Interviewer: The target is an abasic site processing protein from Schleiferilactobacillus: MCGRFYIDVRRNKRLREMADQLAAHDMPVKTGEVFPSDHTALIVPHDGKMALGSVVWGFPGFKPKQLIINARAESVMVKEMFKAPFTRERCVFPMSGFFEWTKDKEKNYFTDPEGHVLLVAGFLAHFPEGTRSIIMTTKPNATVAKVHDRMPLLIPHKDLKKWLFDTNYAVNRLTEEMADLNSTTDDPDAVLS

The starting binder is a nanobody: QVQLQESGGGLVQPGGSLRLSCAASGDDFSRMPVGWYRQAPGHQRELVAVKNTDGSTRYTESVKGRFTISRDNARKMVYLQMNSLKPEDTAVYYCNAFRIYRRPGYSAFVDYWGQGTQVTVSS

The predicted pose of the binder on its target:
């Protein structure tokens, strides 16, 4: 389950710019460690253009206060609650990296090998509680597999527009293998001297 | 669609003043919030000022009390009055208008930008 990620506005200029733009438009988002139910920065489609938005992470679950925070790429086209939202309104979660834990509860932080923003696939759906987002997951690459049996579905930067606007591309992406990542147990919140 | 064109940049001494203008074309200008951003060499573009359609304004801390954003909907103009200019105000200034999309649980925006106008503050 992919349930925690990081927005490093101290070290990442692009994410700081996004957070500042959202704040300037009265759309503040969680930075640092981001949890389910937080307002998260998203790249979303509007009228053929990419928009930057603030949306709550997690679909309302079957029980009160329950959240569904991930949708598996392997089943998104067959699950009734996911197929239509995935087809109609895809989004992207920009982030510095994400967390996963070993069975011994050791926290691992996964990042791009060159320090670029990770673009994580997602989609939106509409509920009585309002619009919500969900992170897509897939089989782990070799790096994440040492730690956990799932990882976020990553979108290459060059494919951002295709993911958002080309449903054939998006369906084909569901079965692609994910590029390698860096892994560390270092705390991204640590103050650098 | 909105198109924006800035003017009024130039060279000025510290303590001086400039007034930037931005001509807008296209429909719906009066229903769009407007703003000014700036970008110095080697820095990211940063917010300077925003004026919302309800008249409320927001300024970055370093320009509060020195800069004033205003608009004229009849002429489709946006202005930035810059007083008490400092060398650190040197940048390319960009006029901005934006569309806001809001529904329960969802807020998003799309920006429109001008080409920029250079402001240089030097002794």
């Amino acid at each position: 389950m992919c349930g925690r990620f990081y927005i490093d506005v101290r070290r990442n200029k692009r994410l700081r710019e996004m957070a500042d733009q959202l704040a300037a438009h009265d759309m503040p988002v969680k930075t640092g460690e981001v949890f389910p139910s937080d307002h998260t920065a998203l790249i979303v489609p509007h009228d053929g253009k990419m928009a930057l938005g603030s949306v709550v992470w997690g679909f309302p679950g079957f029980k009160p206060k329950q959240l569904i925070i991930n949708a598996r790429a392997e089943s998104v086209m067959v699950k009734e609650m996911f197929k239509a939202p995935f087809t109609r309104e895809r989004c992207v979660f920009p982030m510095s990296g994400f967390f996963e834990w070993t069975k011994d509860k050791e926290k691992n932080y996964f990042t791009d090998p060159e320090g670029h923003v990770l673009l994580v696939a997602g989609f939106l759906a509409h509920f009585p509680e309002g619009t919500r987002s969900i992170i897509m997951t897939t089989k782990p690459n070799a790096t994440v597999a040492k730690v956990h049996d799932r990882m976020p579905l990553l979108i290459p930067h060059k494919d951002l527009k295709k993911w958002l606007f080309d449903t054939n591309y998006a369906v084909n992406r569901l079965t692609e293998e994910m590029a390698d990542l860096n892994s560390t147990t270092d705390d991204p919140d640590a103050v650098l001297s | 669609q909105v198109q924006l064109q800035e003017s009024g940049g130039g060279l000025v001494q510290p303590g001086g003043s400039l007034r930037l203008s931005c001509a807008a074309s296209g429909d719906d200008f009066s229903r769009m919030p407007v703003g000014w951003y700036r970008q110095a060499p080697g820095h990211q573009r940063e917010l300077v000022a925003v004026k919302n359609t309800d008249g409320s304004t927001r300024y970055t801390e370093s320009v509060k009390g020195r800069f004033t954003i205003s608009r004229d909907n009849a002429r489709k103009m946006v202005y930035l009055q810059m007083n008490s200019l400092k060398p650190e105000d040197t940048a390319v200034y960009y006029c901005n208008a934006f569309r806001i999309y809001r529904r329960p649980g969802y807020s998003a925006f799309v920006d429109y930008w001008g080409q920029g106008t250079q402001v240089t503050v030097s002794s």

How does it sit?

Designer: It leans on its CDR3 loop. Numbering sequentially along each chain, the binder's Phe98, Ile100 and Phe109 gather around the target's helical His25. Binder Ser107 and Phe109 pair their backbones with target strand residues Ser54 and Leu52, Tyr106 covers a largely hydrophobic patch around the target's Val44, and Arg103 forms a salt bridge with the target's Glu89. All structures and binding changes here are computed, not measured in the lab.

Interviewer: Suppose the binder carries Pro104Arg + Tyr106Asn + Phe109Gly. Is it predicted to bind more poorly?

Designer: Yes, far more poorly, with no reliable placement on the target. The mutations remove the rings covering the target's Val44 and Leu22, plus a proline whose backbone bonds to its Thr131. Lost hydrophobic surface is a plausible cause, though the effects are inseparable.

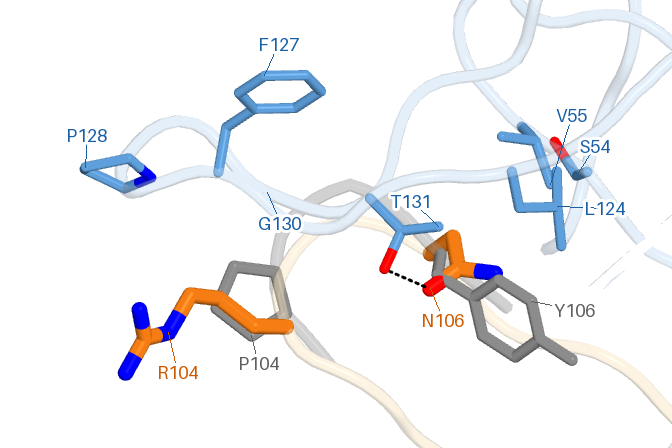
Tyr106Asn and Pro104Arg near the target's Val55, Leu124 and Thr131, with old side chains gray, new ones orange and target residues blue. The close-ups each come from a single predicted structure, whose polar contacts are dashed; only those that persist from model to model count as bonds in the text.

Interviewer: Following Arg103Leu + Ala108Gly, how does the variant compare with its parent, the best design so far?

Designer: Predicted binding is much worse, and its position is uncertain. Leucine cannot keep the salt bridge to the target's Glu89. Ala108 only brushes the target, but glycine may loosen the backbone between two strand-pairing residues.

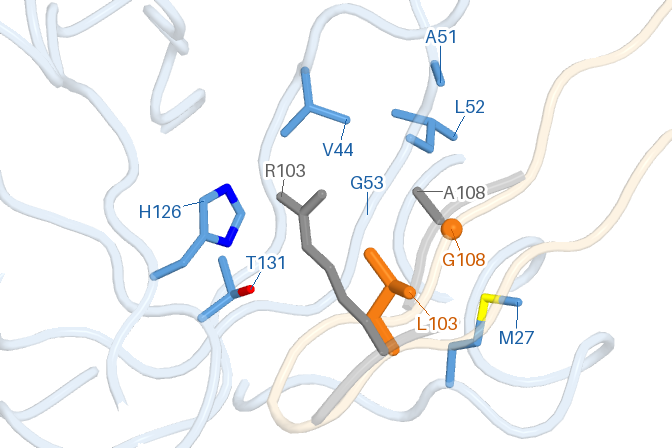
Ala108Gly and Arg103Leu with the target's Val44, Leu52 and His126.

Interviewer: True or false: Tyr106Pro + Tyr112Asp costs predicted binding.

Designer: True, a great deal, and again no dependable arrangement emerges. Tyr112 merely grazes the target's Lys49, so I suspect position 106, where proline sacrifices the broad ring contact and the hydrogen bond to the target's His46.

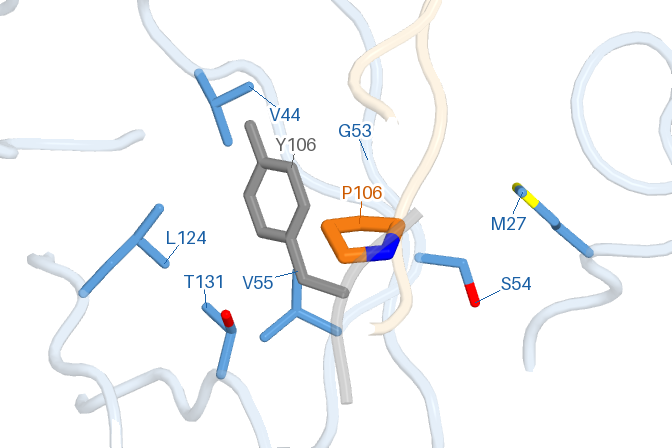
Tyr106Pro beside the target's Val44, Val55 and Leu124.

Interviewer: Would Phe98Leu + Phe109Leu make a poorer binder in the predictions?

Designer: No, a better one, which becomes the parent. Leu98 still touches the target's His25. Leu109 keeps the backbone bond to the target's Leu52 and contact with its Gln21, Leu22, His25 and Met27, giving up side-chain packing against that Leu52. Smaller hydrophobic groups may fit more comfortably beside this helix.

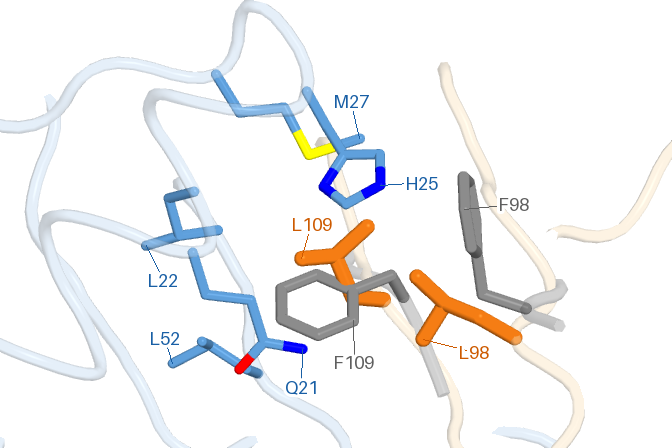
Phe109Leu and Phe98Leu around the target's Gln21, His25 and Leu52.

Interviewer: How does Arg99Asp + Asp111Glu compare with that parent?

Designer: It is predicted to bind worse. Glu111 reaches a hydrogen bond with the target's Gln21, but Arg99's salt bridge to the target's Asp47 disappears. Putting an acid near another acid probably outweighs the gain.

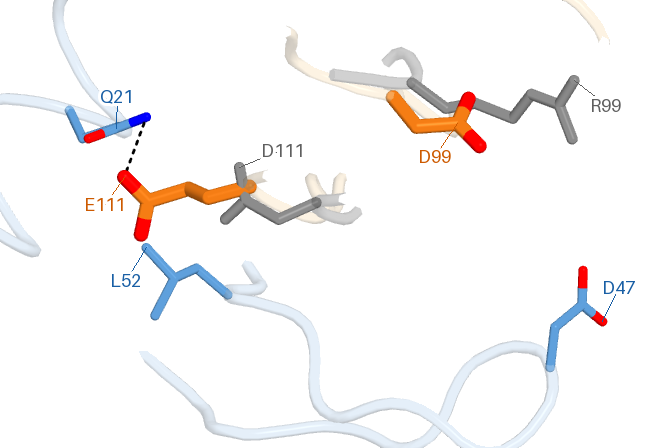
Asp111Glu and Arg99Asp with the target's Gln21 and Asp47.

Interviewer: True or false: Tyr101Leu + Tyr106Ile weakens predicted binding.

Designer: False; it improves, and both mutations carry forward. Leu101 retains contact with the target's His46. Ile106 still covers the target's Val44, Val55 and Thr131, though it loses Leu124 and the His46 hydrogen bond. Apparently that bond is dispensable and a branched hydrophobic side chain can serve here.

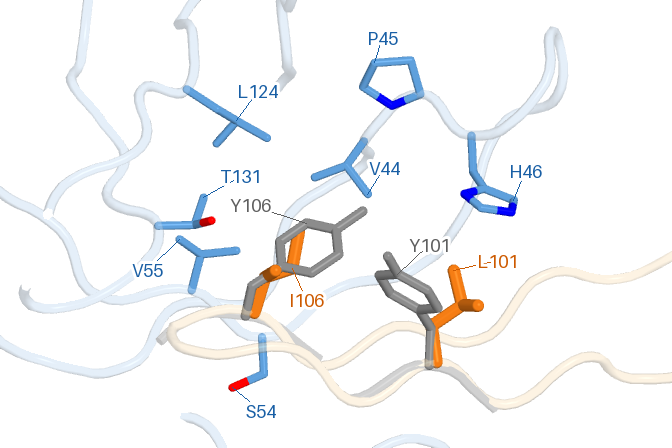
Tyr106Ile and Tyr101Leu near the target's Val44, His46 and Val55.

Interviewer: Suppose we add Ile100Tyr + Asp111Asn. Is the expected binding poorer?

Designer: Yes, much poorer. Tyr100 adds a hydrogen bond to the target's His25 and contact with Met27, while Asn111 only skims the target's Gln21. The binder's Arg102 loses its bond to the His25 backbone, but these contacts hardly explain so large a drop.

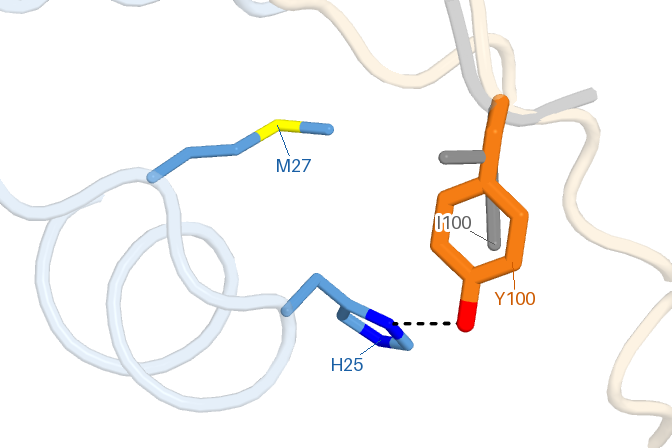
Ile100Tyr beside the target's His25 and Met27.

Interviewer: Following Leu98Val + Asp111Asn, where does the variant stand?

Designer: It is predicted to bind better and takes over as parent. Val98 draws back from the target's His25, and this time Asn111 hydrogen-bonds to the target's Gln21. The binder's framework Tyr37 also engages Gln21, and its CDR1 Pro33 meets His25. Shrinking residue 98 may let the nanobody's body settle against the helix.

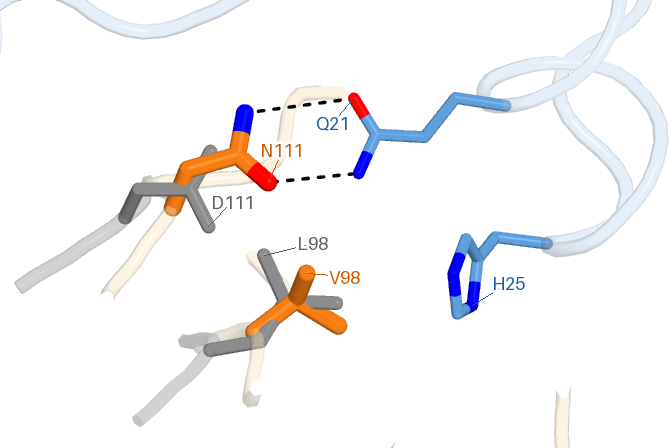
Leu98Val and Asp111Asn facing the target's Gln21 and His25.

Interviewer: True or false: Arg103Gly + Pro104Leu costs predicted binding.

Designer: True, and heavily. Glycine abandons the salt bridge to the target's Glu89, and Leu104 retains only part of proline's backbone bonding to the target's Thr131. Exchanging arginine and proline for these residues probably also makes the loop floppier.

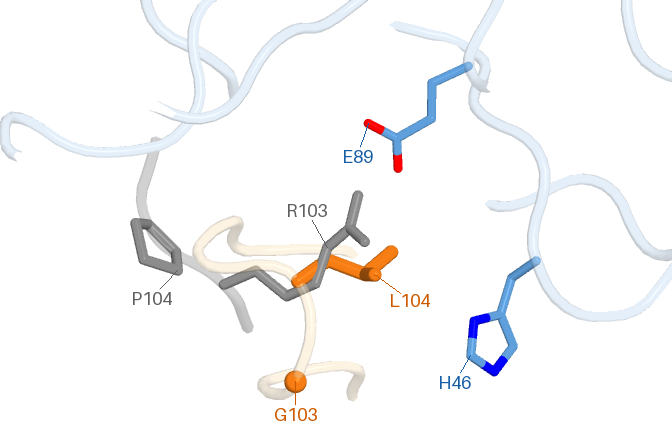
Pro104Leu and Arg103Gly with the target's His46 and Glu89, the old binder laid onto the new pose.

Interviewer: Would Arg58Phe + Pro104Tyr + Ser107Ile give a poorer binder, as modelled?

Designer: Yes, by a wide margin. In CDR2, Phe58 touches the target's Ala24 as arginine does, and Tyr104 finds the target's His126. But the backbone pairings from 104 to the target's Thr131 and from 107 to its Ser54 both go, suggesting that extra bulk displaces the loop.

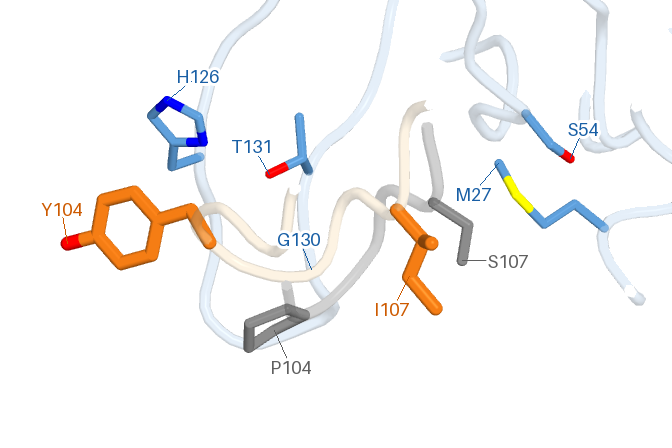
Ser107Ile and Pro104Tyr near the target's Ser54, His126 and Thr131.

Interviewer: How does Asn52Leu + Ile100Tyr + Ile106Tyr compare with the parent?

Designer: Predicted binding is better, so this is the new parent. The binder's Leu52 surrenders asparagine's hydrogen bonds to the target's Ala24 and His25, while Tyr100 bonds to His25 and lies against it and Met27. Tyr106 regains the target's Leu124 in place of Val55. Tyr100 also appears in an earlier, much poorer variant, so its value may depend on its neighbours, perhaps on residue 52 releasing His25.

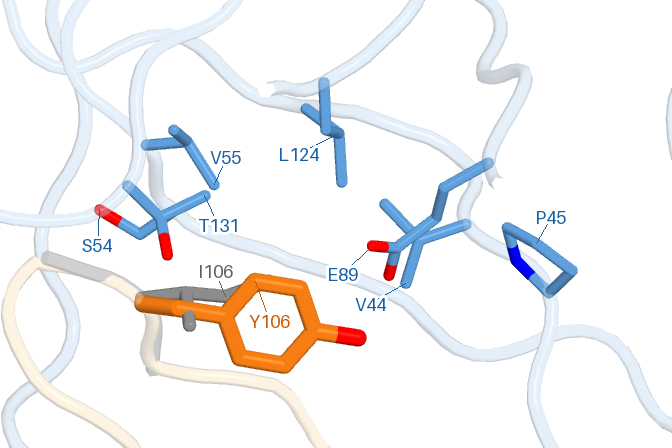
Ile106Tyr among the target's Val44, Val55 and Leu124.

Interviewer: True or false: Tyr100Ser + Tyr106Phe + Leu109Phe reduces predicted binding.

Designer: True, sharply. Ser100 scarcely reaches the target's His25 and Met27, whereas Phe106 keeps tyrosine's contacts. Phe109 touches more of the target than leucine does, yet the binder's Pro33 and Tyr37 lose their hold on the helix. More local contact can accompany a poorer overall fit.

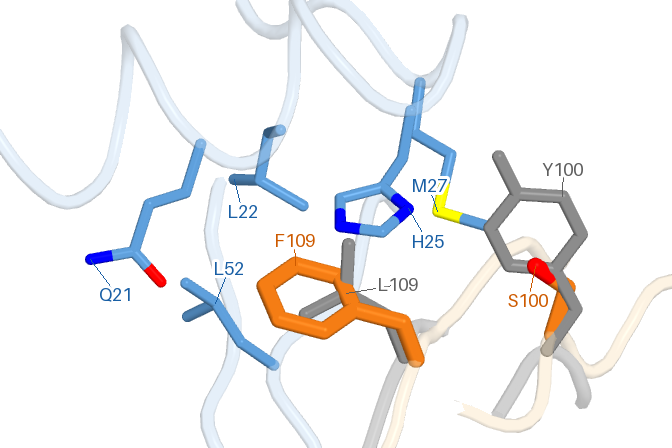
Leu109Phe and Tyr100Ser around the target's Gln21, His25 and Met27.

Interviewer: Suppose Val98Met + Tyr100Trp is present. Is that a poorer binder by prediction?

Designer: Yes, far poorer, with no trustworthy model of the complex. Both parent residues rest against the target's His25, and both replacements are larger. Crowding is a reasonable guess, as is the loss of tyrosine's hydrogen bond.

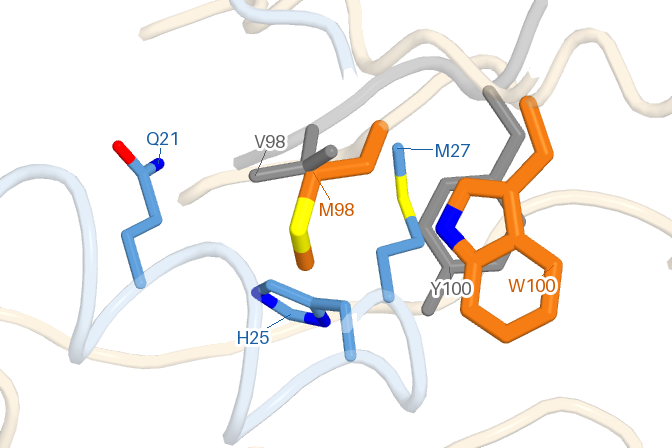
Tyr100Trp and Val98Met near the target's His25 and Met27.

Interviewer: Following Ser107Asp + Ala108Val, how does the binder compare?

Designer: It is expected to bind worse. Asp107 preserves the backbone pairing with the target's Ser54, and Val108 gains contact with the target's Val44. Farther along, however, binder Arg103 loses the target's Glu89 and Pro104 loses a bond to Thr131, as though the larger residues nudge the loop tip.

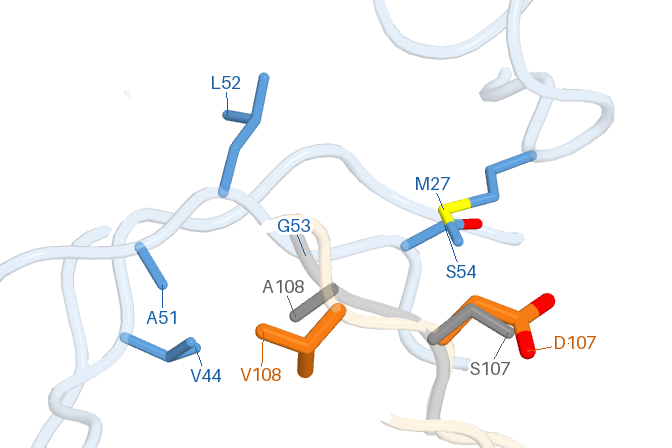
Ser107Asp and Ala108Val beside the target's Met27, Val44 and Ser54.

Interviewer: True or false: Arg58Leu + Ser107Thr costs predicted binding.

Designer: True. Leu58 still touches the target's Ala24, but cannot reproduce the bond to its backbone or the salt bridge to Asp26 that arginine makes in this parent. Thr107, branched like the earlier isoleucine, loses the pairing with the target's Ser54. Either loss could be responsible.

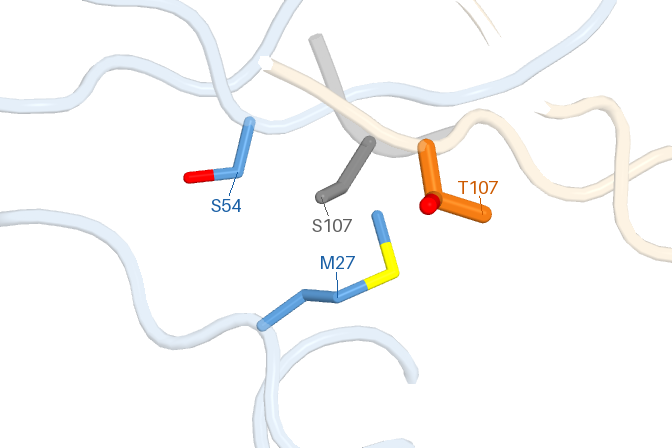
Ser107Thr with the target's Met27 and Ser54.

Interviewer: Would Pro33Val + Tyr106Ala make the predicted binding poorer?

Designer: Yes, poorer. Val33 maintains contact with the target's His25, but Ala106 touches the target's Val55 and Thr131 without reaching Val44 or Leu124. Alanine is probably too small for this patch, and new framework bonds to the target's Lys13 and Arg16 evidently don't compensate.

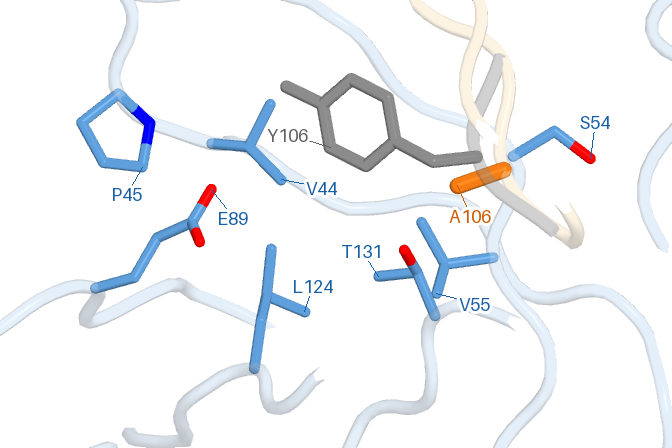
Tyr106Ala near the target's Val44, Val55 and Leu124.

Interviewer: Following Leu109Phe + Asn111Asp, how does the variant compare with the parent?

Designer: It is predicted to bind far worse. Asp111 loses the hydrogen bond to the target's Gln21. Phe109 again widens its own contacts while the binder's Pro33 and Tyr37 disengage. That recurrence suggests the ring props the nanobody away from the helix.

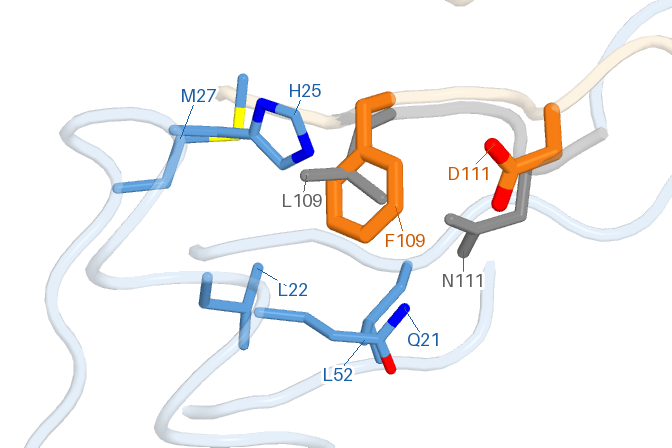
Leu109Phe and Asn111Asp around the target's Gln21, Leu22 and His25.

Interviewer: Which design is best overall?

Designer: The one carrying Asn52Leu + Phe98Val + Ile100Tyr + Tyr101Leu + Phe109Leu + Asp111Asn, with Tyr106 restored. It is predicted to bind far better than the start, with a confidently modelled interface: QVQLQESGGGLVQPGGSLRLSCAASGDDFSRMPVGWYRQAPGHQRELVAVKLTDGSTRYTESVKGRFTISRDNARKMVYLQMNSLKPEDTAVYYCNAVRYLRRPGYSALVNYWGQGTQVTVSS

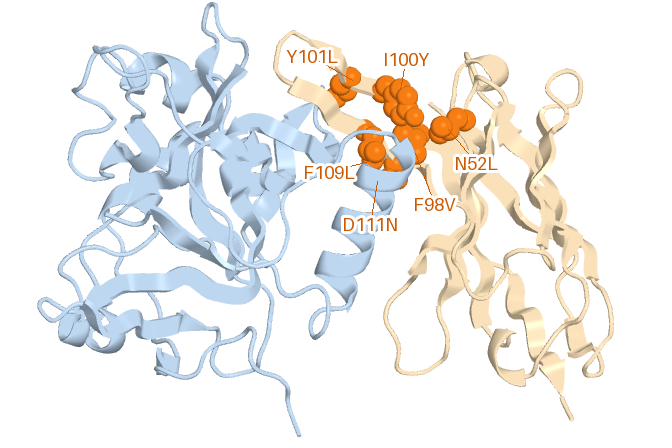
The whole final complex, with the target pale blue, the binder pale orange and side chains that differ from the start as orange spheres.

Interviewer: What does this target want from a binder?

Designer: The predictions favor a close fit around the target's Gln21 and His25: modest hydrophobic residues at binder positions 98 and 109, asparagine at 111 and, in this setting, tyrosine at 100 alongside leucine at 52. That arrangement accommodates the binder's Pro33 and Tyr37, with Arg45 and Arg58 pairing with the target's Glu17 and Asp26.

They also favor a substantial hydrophobic side chain, tyrosine or isoleucine, at 106 over the target's Val44, and leucine suits 101 beside its His46. Arg103 should stay for the target's Glu89, as should Pro104, Ser107 and Ala108 along the backbone-paired stretch. They disfavor bulk at 98 and 109, branching at 107, tiny residues at 106 and an acid at 99. Since every mutation comes with others, these preferences remain inferences from combinations.